The target was a bacterial cytoplasmic protein, or possibly one domain of it.

Target sequence: MPTQPLDPLTAREHTSRHRDALEASALCGCFYCLTTFPPTEIQEWWDDETTAVCPHCGVDAIIGDSVVALTPEFLKAMQAYWFQD

Starting design, a 74-residue minibinder: RKRHHAKGIYRGSAKTLLALGTSVVDMMKELGLTSPEDKIDFAYDVMDVADENGDDKTYWKAQAAIYELRKQLQ

Co-folded model of the target and the binder:
Amino acid sequence: MPTQPLDPLTAREHTSRHRDALEASALCGCFYCLTTFPPTEIQEWWDDETTAVCPHCGVDAIIGDSVVALTPEFLKAMQAYWFQD
Amino acid sequence: RKRHHAKGIYRGSAKTLLALGTSVVDMMKELGLTSPEDKIDFAYDVMDVADENGDDKTYWKAQAAIYELRKQLQ
């Protein structure tokens, strides 16, 4: 099934309570600090151990490559939409 | 969510911020907050109220402010 290109608003549903999707990912990305990392680097979880906190900046702005193409352009678009005016 | 970080000291001001649509930084200036610790307390109260209201942009912007303030304490 083809993955729909995700705009930042549609991608939001994959940014919390998403542990299964992150653990199915090869790489996760933080759309605040723009780092990428394997899910095994995640040390802190919120929402009853289901929402990841970024191991680099501490913001819960994480999405995994199991649900989106995790490109620098995608992460920058997410950062701009959610964090910039 | 980890709501234990929010002390509630600035909860009323956080609600005003969401109602007016002002920025976290501008509201800190309006409140006369000067110490990073007071600003962080305010930002956590903003996170708490924004989360209750489903305002994800304000929620994440408040977290970003906390990250930047923690760098000042290093």

The site on the target combined helical residues (R12, Y81, W82, F83) with loop residues including T15, F31, Y32, W46, the stretch from H56 to A61, and D85. It offered aromatic surfaces for burial, bordered by charged groups, and the binder met it mainly with its fourth helix. All structures and outcomes here were computed, and none came from an assay. Each variant was built on the template, meaning the best design so far, and compared with it. Changes always refer to the binder.

The first variant was K2Y/W60T. The binder's K2, in a loop, grazed target W46, while its W60, on helix 4, lay against target T15, F31, W82 and F83 and hydrogen-bonded to target D60. Predicted binding worsened sharply, and no reliable complex emerged. Threonine is far too small to replace an indole ring, a likely cause, although K2Y may have contributed.

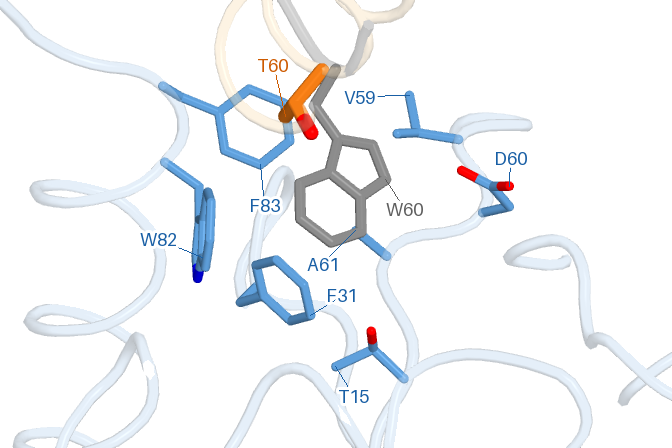
W60T overlaid on the template's pose near target F31, D60, W82 and F83, with the old side chain gray, the new one orange and target residues blue. The close-ups each come from a single predicted structure, whose polar contacts are dashed; the text follows the consensus of the predictions, so the two can differ.

K57E/Y59F/K61H altered helix 4, where K57 rested on target Y81 and W82, Y59 hydrogen-bonded to target D60, and K61 lay on target F83 and formed a salt bridge with D85. Relative to the template, modelled binding deteriorated greatly, leaving the binder's placement uncertain. Lysine can lay its methylene chain on a ring while its tip reaches an acid, and the shorter replacements probably did neither well.

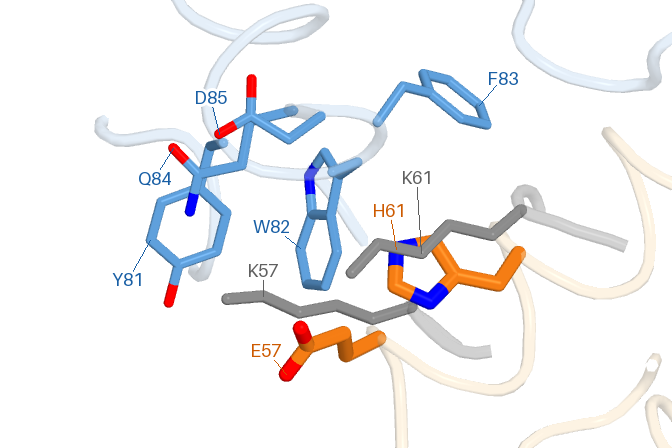
K61H and K57E beside target Y81, W82, F83 and D85.

K57L/A64L replaced the lysine on target Y81 and W82, and the helix 4 alanine tucked against target Y32 and F83. The predicted affinity came out far behind, with no dependable docking. Extra hydrophobic bulk helps only where there is room, and the space around A64 may have been too tight for leucine.

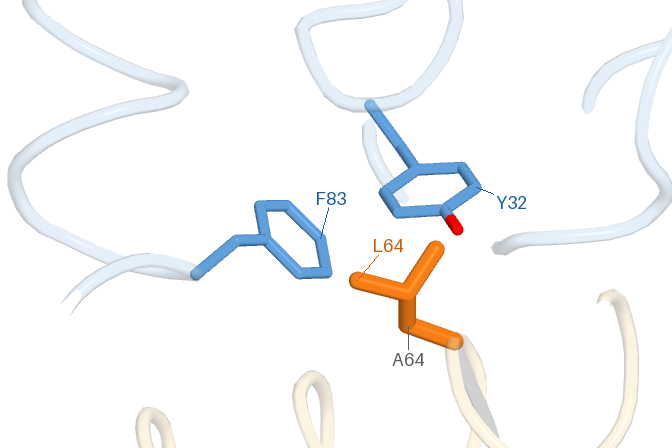
A64L overlaid on the template's pose beside target Y32 and F83.

D56T/K61L/A64L changed that alanine again, along with both helix 4 residues that formed salt bridges: D56 with target R12, and K61 with target D85. Here the changes lowered predicted binding steeply, and no convincing pose was found. Lost charge pairing and crowding at position 64 were both plausible causes.

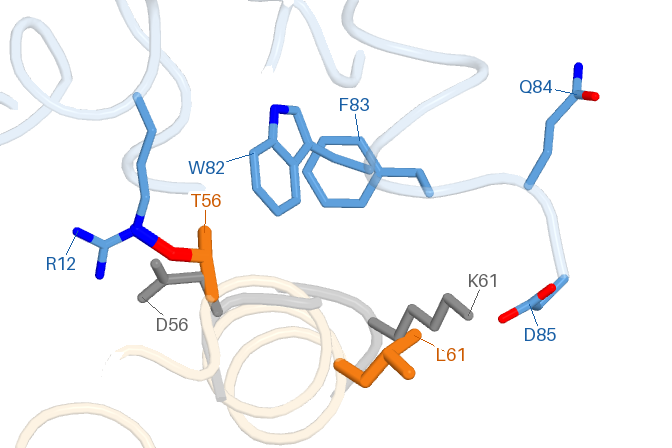
D56T and K61L near target R12, W82, F83 and D85.

In K2H/Y59F, the old lysine had skimmed target W46 and the tyrosine had hydrogen-bonded to target D60. The outcome was a predicted gain in binding, and this variant became the template. H2 now sat against target W46, while F59 only brushed target W46 and D60, and the binder's R1 lay near the like-charged target R12. Ring-to-ring contact from histidine may have helped, though the two changes could not be separated. The tyrosine's hydrogen bond was evidently dispensable.

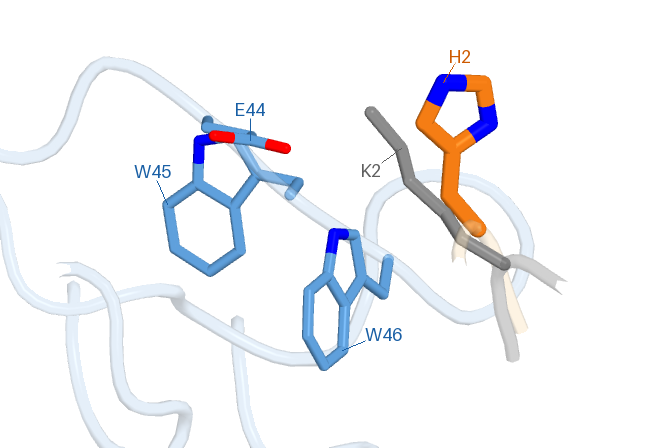
K2H beside target E44, W45 and W46.

K57W/Y67Q followed. In the new template, K57 hydrogen-bonded to the backbone of target Y81 as well as touching Y81 and W82, and Y67, on helix 4, leaned on target Y32 and C57. Computed binding worsened greatly, and the complex could not be placed with confidence. A rigid tryptophan probably could not copy lysine's reach to the backbone, and glutamine gave up an aromatic contact.

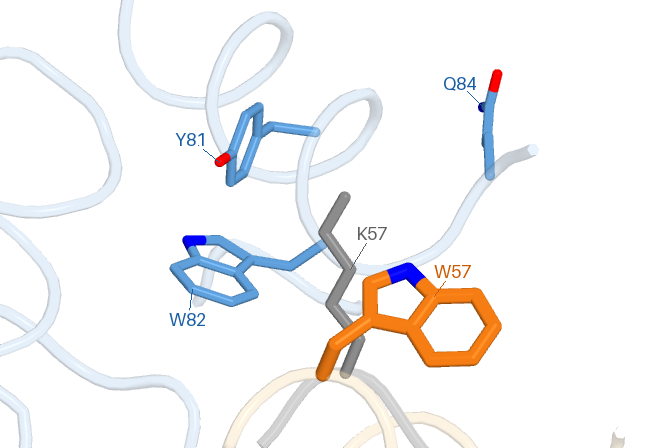
K57W near target Y81, W82 and Q84.

K61F/Y67Q/E68D altered the binder's contacts with target F83 and D85 (from K61), Y32 and C57 (from Y67), and Y32 again (a hydrogen bond from E68, also on helix 4). Against the template, predicted binding deteriorated badly, with no trustworthy pose. Phenylalanine cannot pair with an acid, which may have mattered, but all three changes could have contributed.

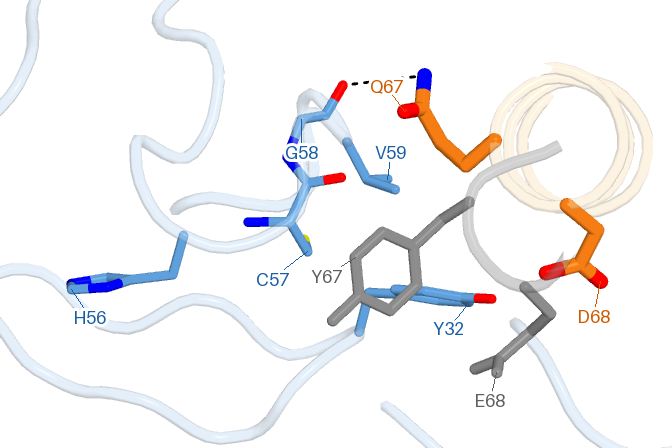
Y67Q and E68D near target Y32, C57 and V59.

F59K/W60D/E68Y replaced the lightly engaged F59, the E68 bonded to target Y32, and W60, whose neighbours now included target R12. The modelled affinity came out far behind, and no settled arrangement appeared. Aspartate would have left the aromatic pocket unfilled and put a negative charge near target D60, the likeliest explanation.

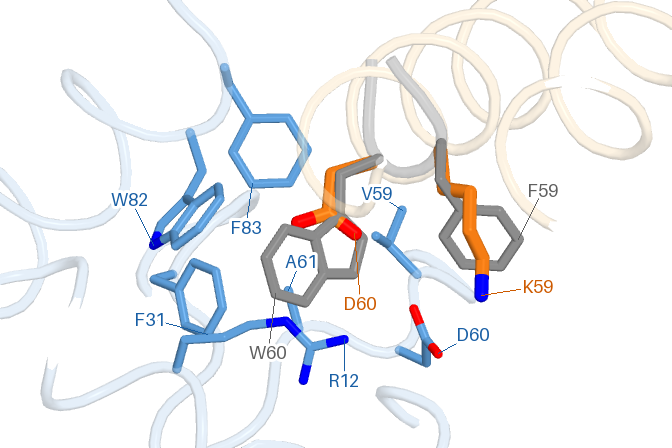
W60D and F59K overlaid on the template's pose near target F31, D60, W82 and F83.

D56H/Q63K changed the partner of target R12, and a helix 4 glutamine that touched target W46 and V59 and hydrogen-bonded to target D60. The pair lowered predicted binding markedly. The binder's H56 hydrogen-bonded to target R12 and its K63 formed a salt bridge with target D60, but its W60 lost its hydrogen bonds to that aspartate. The new charge pair may have come at the tryptophan's expense.

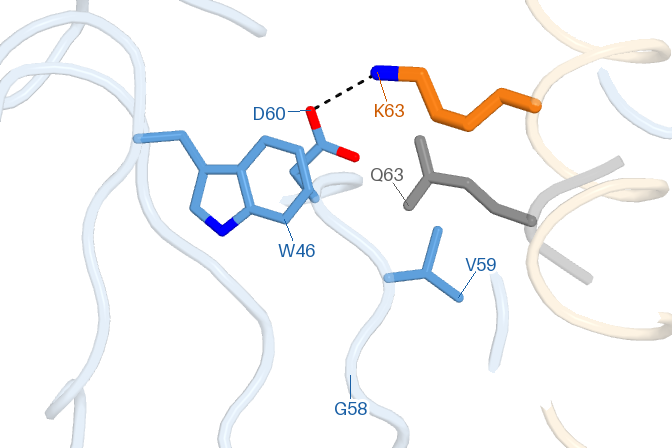
Q63K beside target W46, V59 and D60.

Next came R1F/F59A/Y67E. The loop residue R1 touched target D47 and formed a salt bridge with target D60, though close to target R12; F59 made only glancing contact; and Y67 lay on target Y32 and C57. The outcome was no real change in predicted binding, so the template stayed. F1 grazed target W46 and D60, A59 had no lasting contact, and E67 shifted to target G58 and V59. The binder's Q63 lost its hydrogen bonds to target D60, while its K61 gained one to the backbone of target Q84. These losses were apparently affordable or offset.

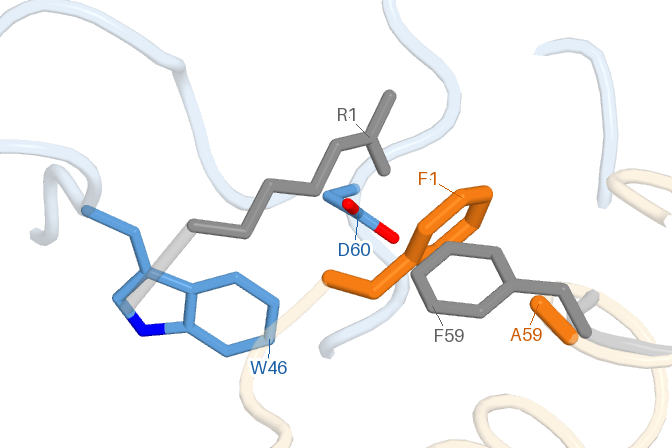
R1F and F59A near target W46 and D60, with the old binder overlaid on the new pose.

H2R/K61Q/Y67R replaced the residues resting on target W46, on target F83 and D85, and on target Y32 and C57, respectively. Predicted binding worsened substantially. R67 kept its neighbours and added a hydrogen bond to the backbone of target C57, but R2 lost contact and Q61 only skimmed target W82, F83 and D85. The new bond probably could not repay the lost ring contact and salt bridge.

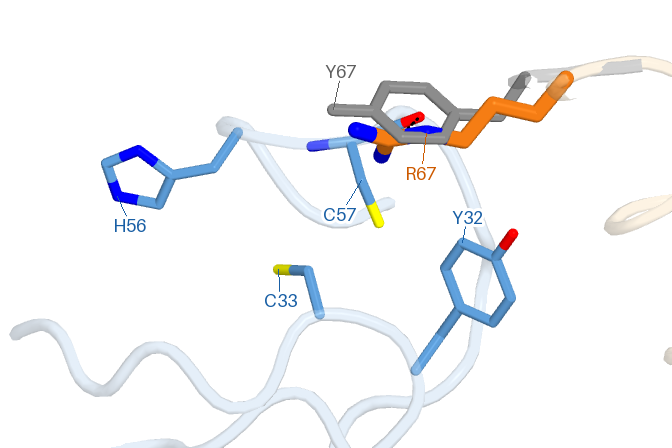
Y67R near target Y32, H56 and C57.

R1Q/Q63M/Y67F changed two binder residues that made polar contacts with target D60, plus the tyrosine on target Y32 and C57. Compared with the template, computed binding deteriorated sharply. Q1 drifted toward target W45 and E49, while M63 and F67 preserved the nonpolar contacts. The binder's W60 lost its hydrogen bond to the backbone of target D60, so weaker anchoring around that aspartate was a possible cause.

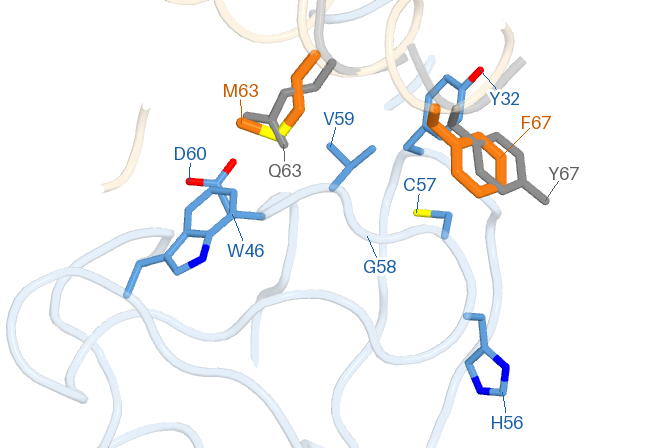
Q63M and Y67F near target Y32, W46, C57, V59 and D60.

R1V/D56F/E68D altered the salt bridges to target D60 and R12 and the hydrogen bond to target Y32. The predicted affinity came out about even, and the template was kept. V1 had no steady partner and D68 scarcely reached target Y32, but F56 still lay against target R12 and W82. The binder's R3 gained a salt bridge with target D47, and its M47 met target W46. These contacts, with a broad ring at position 56, may have made up for the losses.

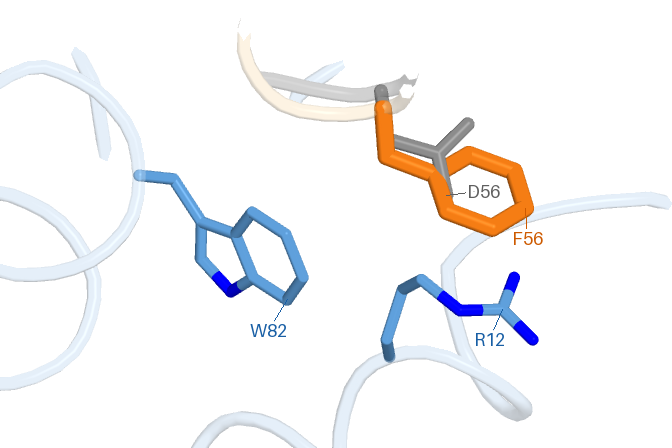
D56F beside target R12 and W82.

K57T/K61V replaced both lysines along the target's stretch from Y81 to D85. This lowered predicted binding drastically and left no credible pose. Short, beta-branched side chains lack lysine's reach and tend to destabilize helices, and either effect could have been responsible.

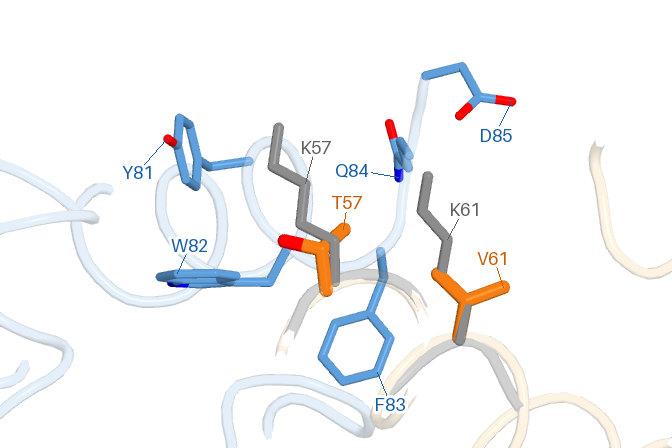
K57T and K61V overlaid on the template's pose near target Y81, W82, F83 and D85.

R3V/W60L changed a loop arginine that brushed target W46, together with the tryptophan in the aromatic pocket. The outcome was a large predicted loss of binding. V3 made no lasting contact, and L60 reached only target W82 and F83, giving up target R12, T15, F31 and the hydrogen bonds to D60. Hydrophobicity alone seemed insufficient without the indole's breadth and NH donor.

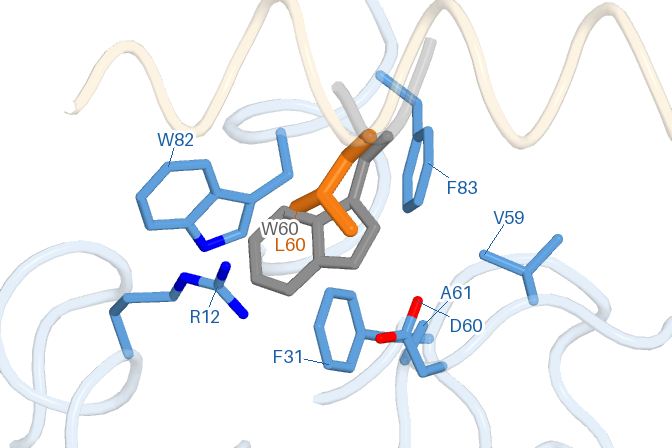
W60L near target F31, D60, W82 and F83.

I9G/T58N/R70D changed one loop residue and two on helix 4, none in steady contact with the target. Predicted binding improved, and this variant became the template. The new residues made no steady contact either, so the interface did not explain the gain. An effect on the binder's own fold or charge was possible.

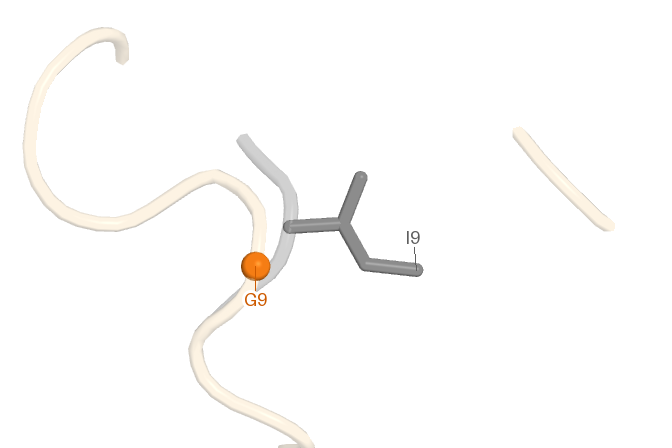
I9G, with no target residue close enough to be drawn.

W60P/Y67R replaced the pocket tryptophan and the tyrosine on target Y32 and C57. Relative to the new template, modelled binding deteriorated severely, with no reliable placement. Proline probably both emptied the pocket and distorted helix 4, since it lacks the backbone NH that a helix uses for hydrogen bonding.

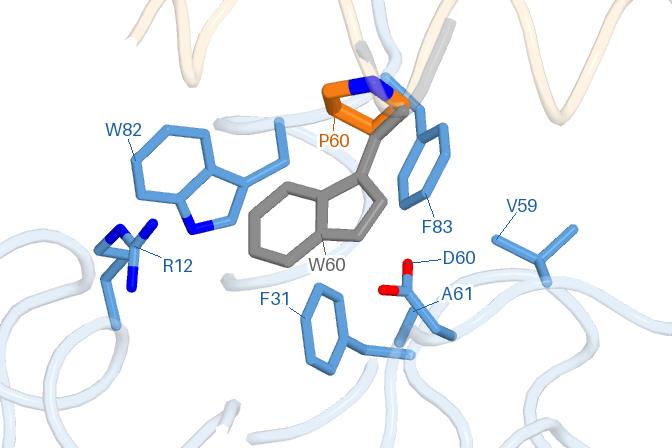
W60P overlaid on the template's pose near target F31, D60, W82 and F83.

H2M/W60K exchanged the histidine on target W46 and the same tryptophan. The expected affinity came out far behind, and the docking was again uncertain. Lysine might in principle pair with target D60, but its thin chain was unlikely to fill the space between target F31, W82 and F83.

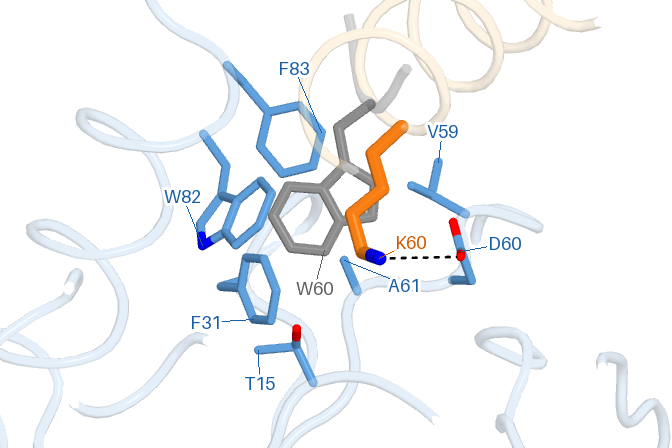
W60K near target F31, D60, W82 and F83.

S23D/A64S changed a loop serine that grazed target D85, and the alanine against target Y32 and F83. These changes lowered predicted binding greatly. The binder's D23 put a like charge near target D85, while its S64 kept both aromatic neighbours. Its Q63 lost its hydrogen bonds to target D60, and its W60 lost the one to that residue's backbone; new links from binder R1 to target D60 and from Q63 to target G58 did not appear to compensate. Repulsion, or a hydroxyl in a nonpolar space, may have shifted the helix.

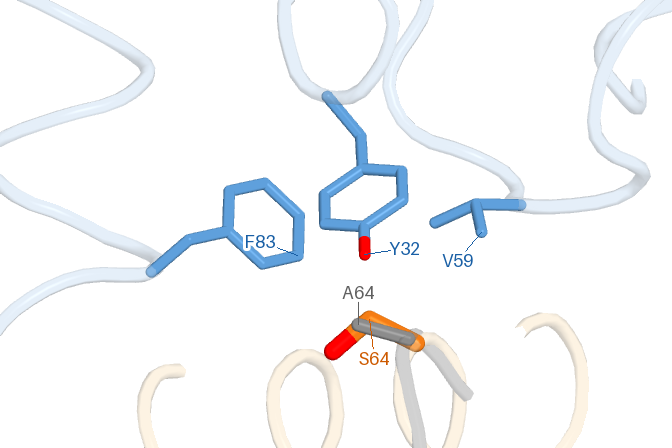
A64S beside target Y32, V59 and F83.

The best design overall carried K2H/Y59F and I9G/T58N/R70D. It was predicted to bind far better than the starting design, with a confidently modelled interface.

Final sequence: RHRHHAKGGYRGSAKTLLALGTSVVDMMKELGLTSPEDKIDFAYDVMDVADENGDDKNFWKAQAAIYELDKQLQ

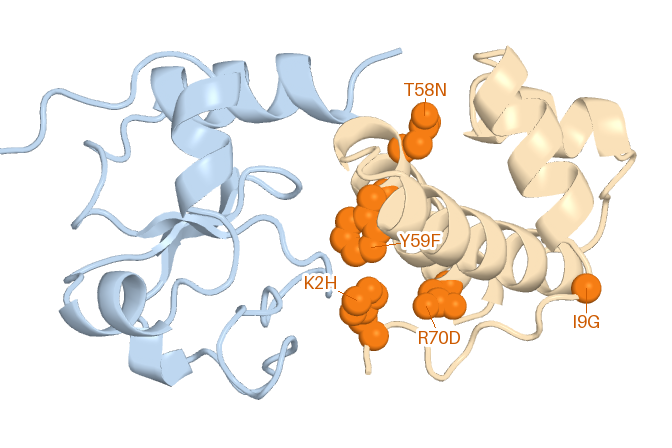
The whole final complex, with the target pale blue, the binder pale orange and the side chains that differ from the start as orange spheres.

Every variant combined several changes, so the preference at any one position remains an inference. The predictions most clearly favored tryptophan at binder position 60, filling the space among target T15, F31, W82 and F83 and hydrogen-bonding to target D60. They also favored lysines at binder positions 57 and 61, long enough to lie along the target's rings and reach its Y81 backbone and D85. A small, nonpolar alanine suited position 64, between target Y32 and F83. Glutamine was favored at 63, although its hydrogen bonds were not always needed, and histidine at 2 offered a useful-looking contact with target W46.

Binder positions 1, 56, 59, 67 and 68 tolerated some substitutions in the models, and improvement could also come from outside the interface. The predictions argued against replacing the tryptophan or either lysine, adding bulk or polarity at 64, placing an acid near target D85, and gaining a new polar contact at the cost of the tryptophan's hold on target D60.